Mutating a minibinder against a Myxococcia Mov34/MPN/PAD-1 family protein

The target was a Mov34/MPN/PAD-1 family protein from Myxococcia.

Target sequence: MLNAHEILQQPAIRAQVDAHAMAWFPRECCGLLVEGPDGAEAVLLENLADKYHALDPETYPRQAEIAYILNPLKIMAQEEAGRRVVAIFHSHCGYGSYFSQEDIEQALAPRFEPDEPAQPRYPGVEYVVLNAHAEGVRGYRSFRFDDASGAFVESSRHGDIRGSKEQG

Starting binder: MTMVEILEKALASGSDEGWRSILQVQKLVKKAEERGEDKDSEDYKAAKAWMKKNSRYVASNKFR

Computed backbone of the complex, before any changes:
């Protein structure tokens, strides 16, 4: 079974992911890396952050330049088609490939009782943060939930992961 | 139609409109909890249990 880094080493997939990030730049992109019987592929998704911000800015105060929102029913659709969701990817636009507190909170399952332990929203799924800049995607980091520490940890890195500006 | 029936229909749709409906029900359940109205309603209790079981498809903590 492939991991996120191994999938992104396939040049056609990496090119598709980079192109998606550049089409959205300077807004964050998002999508999935999946593995099925015929191999791996990227699933390019719409970042819904601006739509939800417009509908309810109090609940969704961040816009697409610094946030992403994807429809998780798209994840269910891949699983129903017999594919494994390997990773969720999104881009940071000039901020570097760090996994922000906001990214961590989105990656955790919601708590319905106050004393529930932190659990990943999608067990076994990695998160890829692409380092997008005006001239292209310079690199990426990936993160996975580590059961032993109860936190997300870096699982891979590639290329230039540094930001050139502060997140607003 | 019960909230669980709305949630199941929305989940089965797979659509952006379906997910938006799930988020709307989640918001109603949260508001009922804040008012203490959820404790005496089987509809709200069932919706809350559904959301715990289907936590993958409800809003994350940052949407609350």

All structures and effects described here were predicted by computation, and none was tested experimentally.

Step 1 was Trp19→Tyr/Ser60→Arg. In the binder's second helix, Trp19 lay against target Leu48, Tyr52 and the stretch from Ile69 to Leu73, while Ser60, in a loop, only grazed the target near Glu105. The predicted hold on the target was neither tighter nor looser, so the starting binder remained the working design. Tyr19 kept just target Tyr52, Asn71 and Pro72, and Arg60 gained a salt bridge to target Glu105 but also approached the like-charged Arg111. Gains and losses may have cancelled.

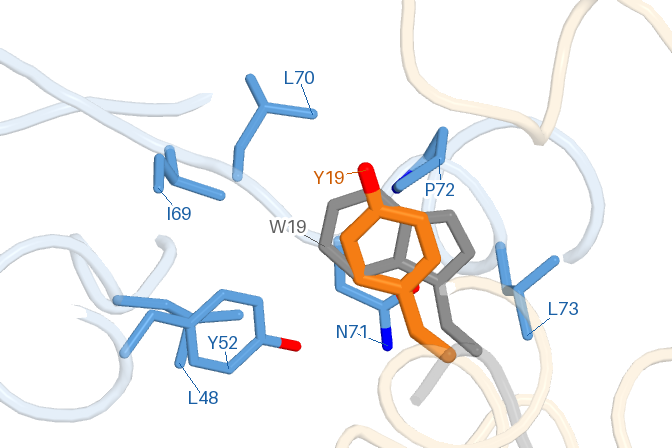
Trp19→Tyr near target Leu48, Tyr52 and Ile69 to Leu73, with the old side chain gray, the new one orange and target residues blue. The close-ups each come from a single predicted structure, whose polar contacts are dashed; some don't hold up in repeat predictions, and the text doesn't count them.

Step 2 was Met51→Gly/Phe63→Ile. Met51, in the third helix, rested on target Phe112, and Phe63, in the tail, on target Tyr60. Predicted binding was a tie with the working design, which was kept. Neither new residue made steady contact, suggesting that these two hydrophobic contacts had contributed little.

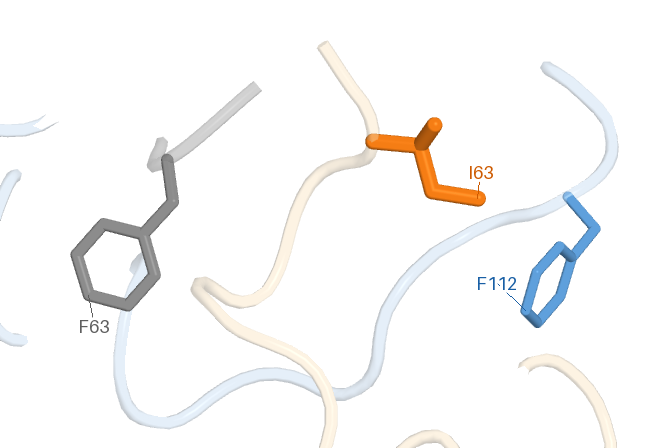
Phe63→Ile with target Phe112, the old binder laid onto the new pose.

Step 3 was Lys27→Leu/Arg64→Met. Lys27, in the second helix, formed a salt bridge with target Asp56, and the terminal Arg64 hydrogen-bonded to the backbone of target Arg111. For this variant the predicted affinity declined, and it was dropped. Leu27 only brushed target Asp56 and Thr59, and Met64 had no lasting partner. Losing either polar interaction could explain the decline.

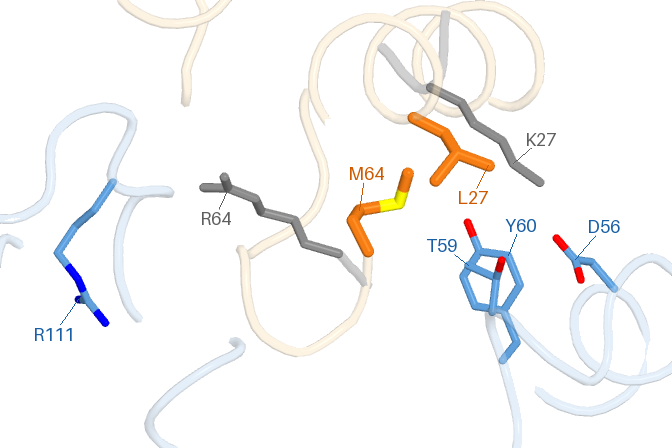
Lys27→Leu/Arg64→Met near target Asp56, Thr59, Tyr60 and Arg111.

Step 4 was Asp16→Leu/Asn61→Glu. Asp16, early in the second helix, hydrogen-bonded to target Asn71 despite sitting near the like-charged Glu46. Asn61, in the tail, touched target Pro110 and bonded to the Arg111 backbone. Introducing the pair sharply lowered the predicted affinity, and it was discarded. The variant could not be placed reliably on the target. Leucine cannot make a side-chain hydrogen bond and glutamate cannot normally donate one, so either mutation might have removed an anchor.

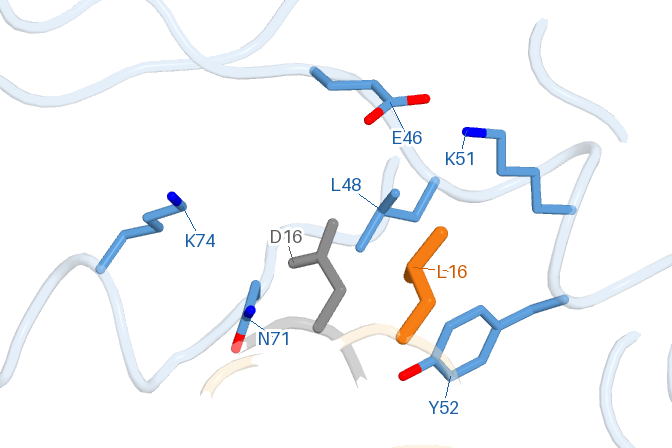
Asp16→Leu near target Glu46, Leu48, Tyr52 and Asn71.

Step 5 was Ala10→Ile/Val58→Phe. Ala10, in the first helix, grazed target Leu73, and Val58, in the third, shared a backbone hydrogen bond with target Arg121. Against the working design, the variant lost heavily on predicted affinity and was set aside. With no trustworthy pose to inspect, crowding by the larger side chains was only a guess.

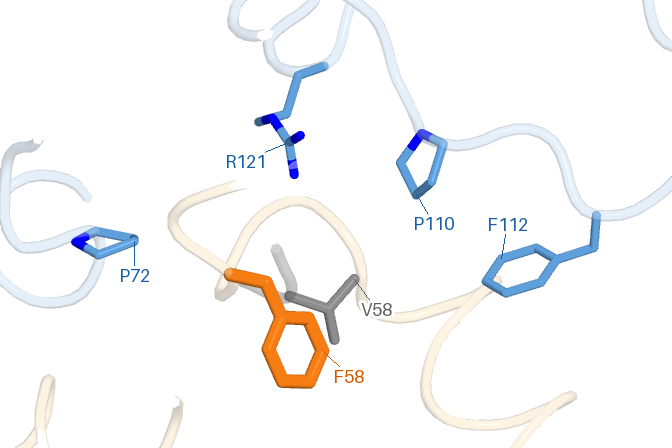
Val58→Phe near target Pro72, Pro110, Phe112 and Arg121.

Step 6 was Gly18→Tyr/Arg56→Asp. Gly18, in the second helix, lay just within reach of target Leu73. Arg56, in the third, formed a salt bridge with target Glu79 and met target Tyr122 through both packing and a backbone hydrogen bond. Modelled binding was severely impaired, and the working design stood. Again the placement was uncertain. Aspartate would put a negative charge near target Glu79, though a tyrosine in the space of a glycine might also have been disruptive.

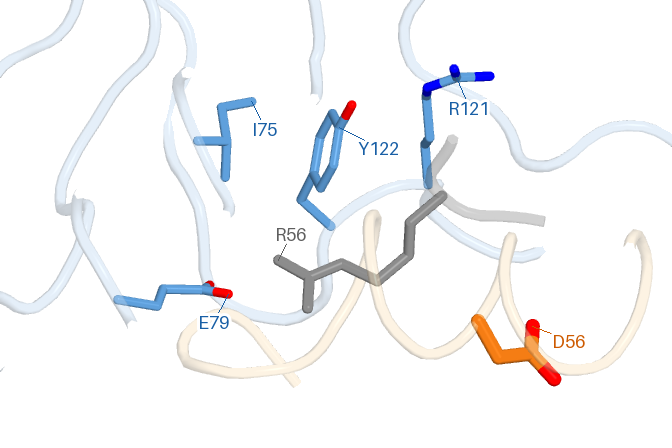
Arg56→Asp near target Ile75, Glu79, Arg121 and Tyr122, the variant laid onto the earlier design's pose.

Step 7 was Arg56→Phe/Val58→Gln, replacing the binder residues that engaged target Glu79 and Tyr122, and target Arg121, respectively. The predicted hold was much looser, and neither mutation was kept. The binder shifted, leaving Phe56 skimming target Leu73 and Met76 and Gln58 against target Pro110. The salt bridge and both backbone bonds were gone, suggesting that nonpolar contact was a poor substitute for this network.

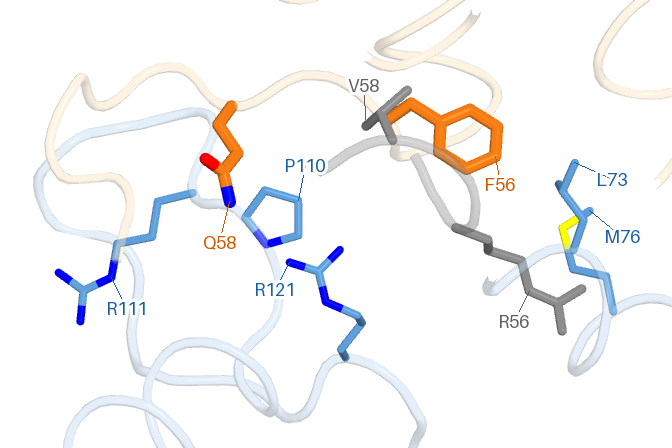
Arg56→Phe/Val58→Gln near target Leu73, Met76, Pro110 and Arg121, the old binder laid onto the new pose.

Step 8 was Arg20→Phe/Ala59→Tyr. Arg20, in the second helix, leaned on target Leu55, and Ala59, just past the third, made glancing contact with target Pro110 and Arg121. In predicted binding the advantage went to the variant, which became the working design. Phe20 lay against target Tyr52 and Leu55, and Tyr59 against target Pro110 and Phe112. They also made backbone hydrogen bonds with target Tyr52 and Arg121, respectively. Both rings plausibly helped by covering hydrophobic surface, although their shares could not be separated. Binder Trp19 meanwhile lost target Leu48, Ile69 and Leu70.

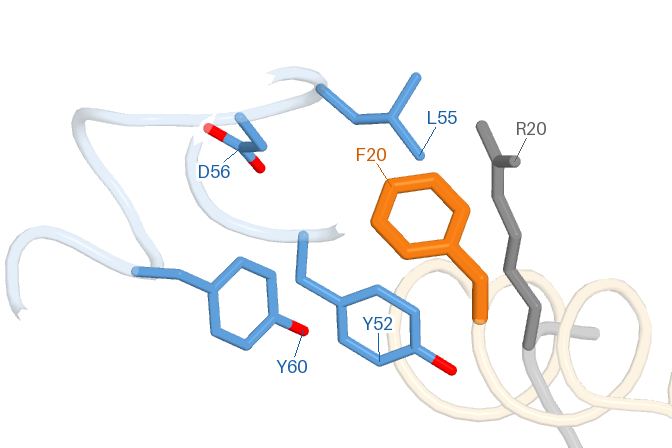
Arg20→Phe near target Tyr52, Leu55, Asp56 and Tyr60.

Step 9 was Trp19→Leu/Phe20→Thr. Trp19 now touched target Tyr52, Asn71 and Pro72, while Phe20 covered target Tyr52 and Leu55. For this variant the predicted affinity held steady, and the working design was unchanged. Leu19 retained all three partners. Thr20 gave up the ring's packing but added a hydrogen bond to target Tyr52, which may have compensated. Neither position appeared to demand an aromatic residue.

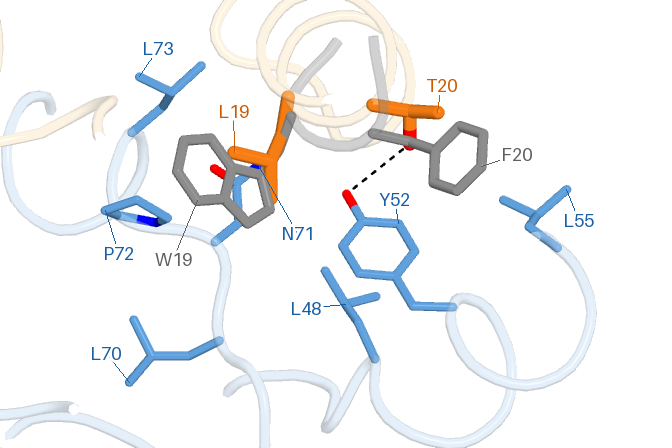
Trp19→Leu/Phe20→Thr near target Tyr52, Leu55, Asn71 and Pro72.

Step 10 was Ser15→Phe/Asn61→Glu. Ser15, in the loop before the second helix, had a backbone hydrogen bond with target Asn71, and Asn61 now bonded to the backbone of target Glu105 and Leu108. Introducing these mutations greatly lowered the predicted affinity, and they were rejected. No dependable pose emerged. Asn61→Glu had now appeared in two steep declines, perhaps because a carboxylate is repelled by backbone carbonyls and by target Glu105, but it was never tried alone.

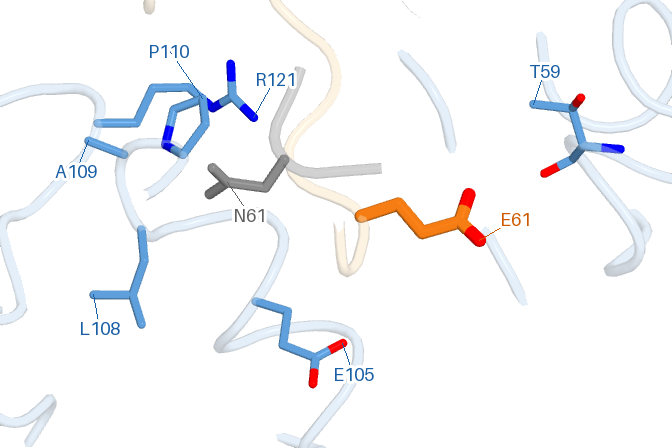
Asn61→Glu near target Glu105, Leu108, Ala109 and Pro110.

Step 11 was Gly14→Lys/Ser55→Asp. Gly14, in the first loop, made a backbone hydrogen bond with target Asn71. Ser55, in the third helix, touched target Phe112 and made a backbone bond with target Arg121. The variant tied with the working design on predicted affinity and was not adopted. Lys14 kept its bond, stretched along target Leu73, Met76 and Ala77, and formed a salt bridge with target Glu80. Asp55 kept its bond but lost Phe112. The extra contacts either added little or offset a cost of the aspartate.

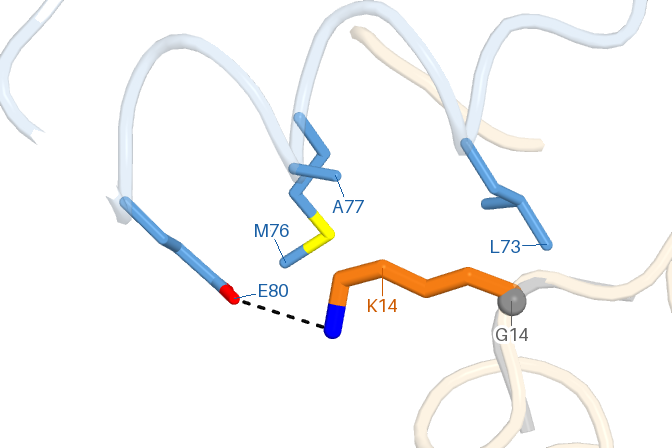
Gly14→Lys near target Leu73, Met76, Ala77 and Glu80.

Step 12 was Arg56→Glu/Tyr57→Phe. Arg56 engaged target Glu79, Arg121 and Tyr122, while its neighbor Tyr57 lay against target Ile75, Met76 and Glu79 and hydrogen-bonded to that glutamate. Modelled binding was impaired, and the variant was left behind. Glu56 made no steady contact, and Phe57, lacking the hydroxyl, kept only target Met76. Target Glu79 had thus lost both polar partners, a likely reason for the decline.

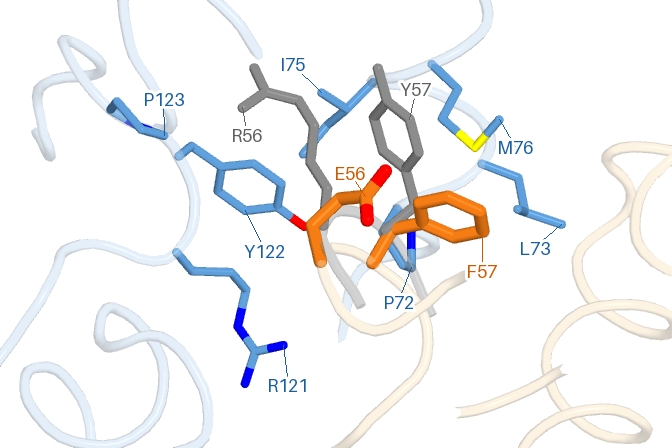
Arg56→Glu/Tyr57→Phe near target Ile75, Met76, Arg121 and Tyr122.

Step 13 was Lys27→Arg/Ser55→Asp. Lys27 paired with target Asp56 and hydrogen-bonded to target Thr59, and Ser55 met target Phe112 and Arg121. The predicted hold was looser, so the working design stayed. Arg27 preserved both polar interactions and added a salt bridge to target Glu58, while Asp55 kept its partners and gained target Pro110. The contacts did not explain the loss.

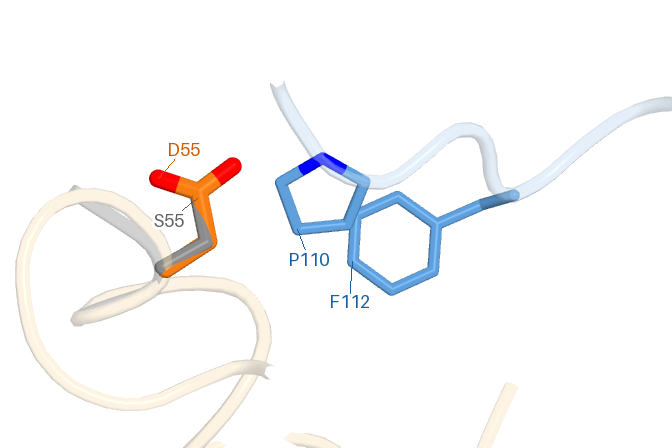
Ser55→Asp near target Pro110 and Phe112.

Step 14 was Leu23→Phe/Phe63→Met. Leu23, in the second helix, nestled against target Tyr52 and Tyr60, and Phe63 touched target Thr59. Predicted binding gave a large advantage to the working design, which was retained. Phe23 contacted target Thr59 and Tyr60 but no longer Tyr52, binder Phe20 lost its backbone bond with Tyr52, and Met63 scarcely reached the target. Since position 63 had tolerated a change in step 2, the bulkier residue at 23 was the likelier cause.

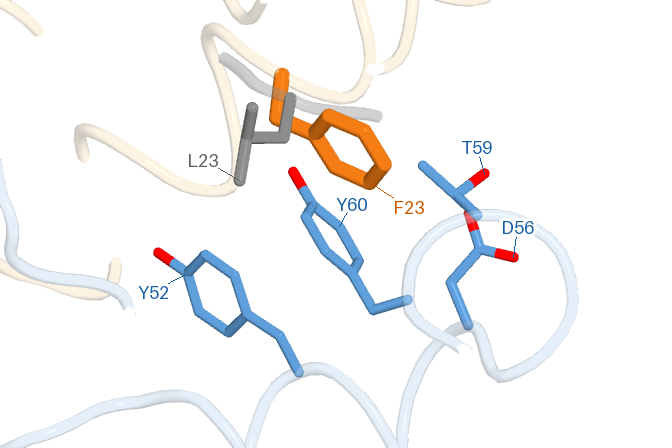
Leu23→Phe near target Tyr52, Asp56, Thr59 and Tyr60.

Step 15 was Trp19→Tyr/Lys52→Arg. Trp19 sat against target Tyr52, Asn71 and Pro72, and binder Lys52, in the third helix, against target Phe112. For this variant the predicted affinity improved, and it became the working design. Both new residues kept the same partners, and binder Phe20 gained target Tyr60. The smaller ring may have let the helix settle, or arginine's flat guanidinium group may have suited Phe112. Trp19→Tyr had been part of a tie in step 1, in a different background, so the credit remained unassigned.

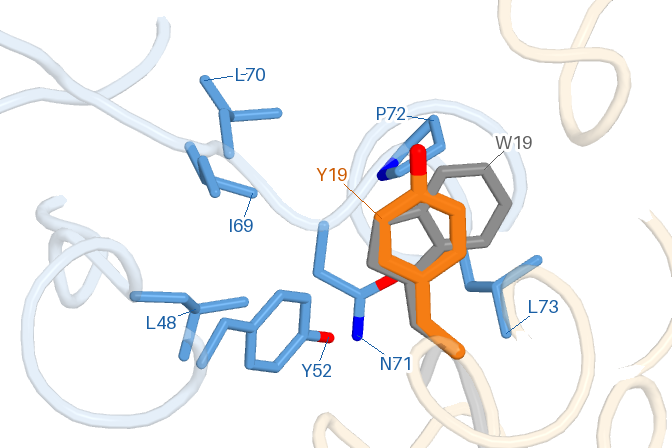
Trp19→Tyr near target Leu48, Tyr52 and Ile69 to Leu73.

Step 16 was Gly14→Tyr/Leu23→Phe. Gly14 had its backbone bond with target Asn71, and Leu23 rested on target Tyr52. Introducing the pair lowered the predicted affinity steeply, and it was not carried forward. The pose shifted, and Tyr14 lay along target Leu73, Met76 and Ala77 without the Asn71 bond. Phe23 again sat against target Thr59 and Tyr60 rather than Tyr52. The repeat suggested that phenylalanine fitted poorly there, though Tyr14 may have contributed.

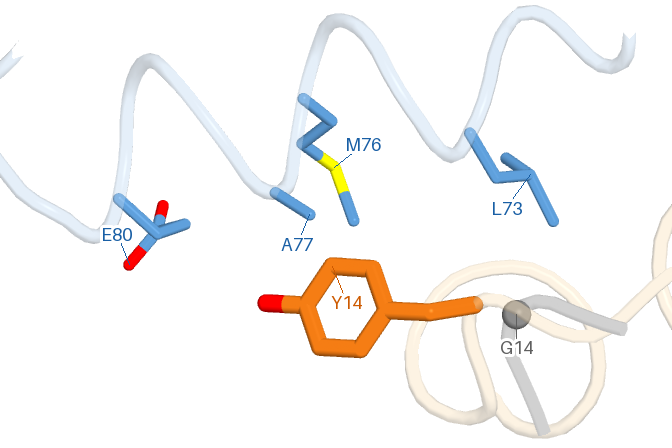
Gly14→Tyr near target Leu73, Met76, Ala77 and Glu80.

Step 17 was Asp16→Ile/Arg56→Ile. Asp16 touched target Leu48 and made hydrogen bonds with target Tyr52 and Asn71, while Arg56 held target Glu79, Arg121 and Tyr122. Against the working design, the variant lost by a wide margin in predicted affinity and was dropped. Its position on the target was unresolved. Isoleucine could supply neither the side-chain bond to Asn71 nor the salt bridge to Glu79, so two separate anchors were probably weakened at once.

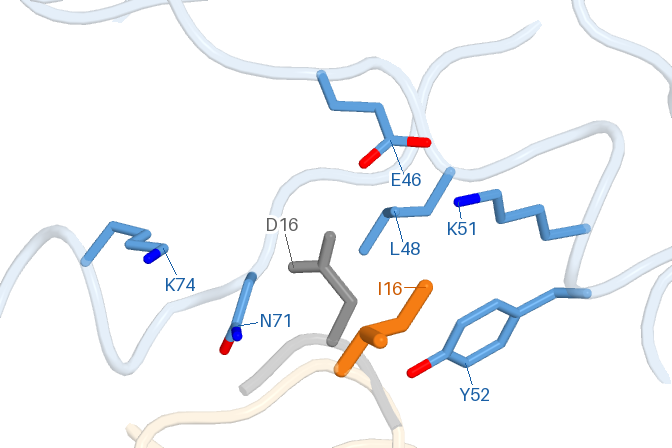
Asp16→Ile near target Glu46, Leu48, Tyr52 and Asn71.

Step 18 was Tyr19→Leu/Asn61→Arg. Tyr19 contacted target Tyr52, Asn71 and Pro72, and Asn61 bonded to the backbone of target Glu105 and Leu108. Modelled binding was greatly impaired, and the working design was kept. Leu19 held the same partners, as in the tie at step 9, which pointed toward Arg61. That residue bonded to the backbone of target Glu105 and Ala109 but came close to the positive target Arg111, and binder Leu23, Arg56 and Tyr57 each lost a contact. With glutamate also faring poorly, this site seemed to prefer a short, neutral side chain.

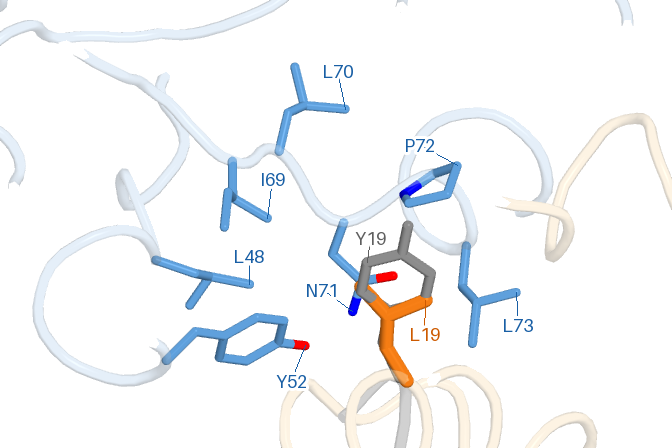
Tyr19→Leu near target Leu48, Tyr52 and Ile69 to Leu73.

The best design overall came from step 15 and carried Trp19→Tyr/Arg20→Phe/Lys52→Arg/Ala59→Tyr. It was predicted to bind better than the starting binder, with a confidently modelled interface.

Final binder: MTMVEILEKALASGSDEGYFSILQVQKLVKKAEERGEDKDSEDYKAAKAWMRKNSRYVYSNKFR

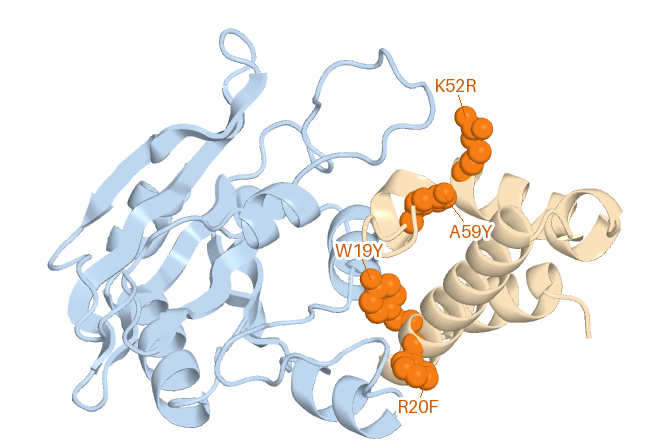
The whole final complex, with the target pale blue, the binder pale orange and the side chains that differ from the start as orange spheres.

Because the mutations always came in pairs, what this target wants can only be inferred. Around target Tyr52, Leu55 and Pro72, the predictions favored Tyr19, Phe20 and Leu23 on the binder's second helix, although leucine at 19 together with threonine at 20 was tolerated. Around target Pro110 and Phe112, they favored Tyr59 and Arg52, whereas binder Met51 and Phe63 seemed dispensable.

The predictions also favored keeping the binder's polar anchors: Arg56 and the Tyr57 hydroxyl facing target Glu79, Asp16 and the preceding loop backbone at target Asn71, Lys27 at target Asp56, and a small neutral Asn61 against the backbone of target Glu105 and Leu108. Predicted binding fell in every variant with an acidic or hydrophobic residue at 56, a hydrophobic one at 16, a long charged one at 61, phenylalanine at 23, or a replacement for Lys27 or Val58. Those are the changes to avoid, even when they appear to offer new contacts.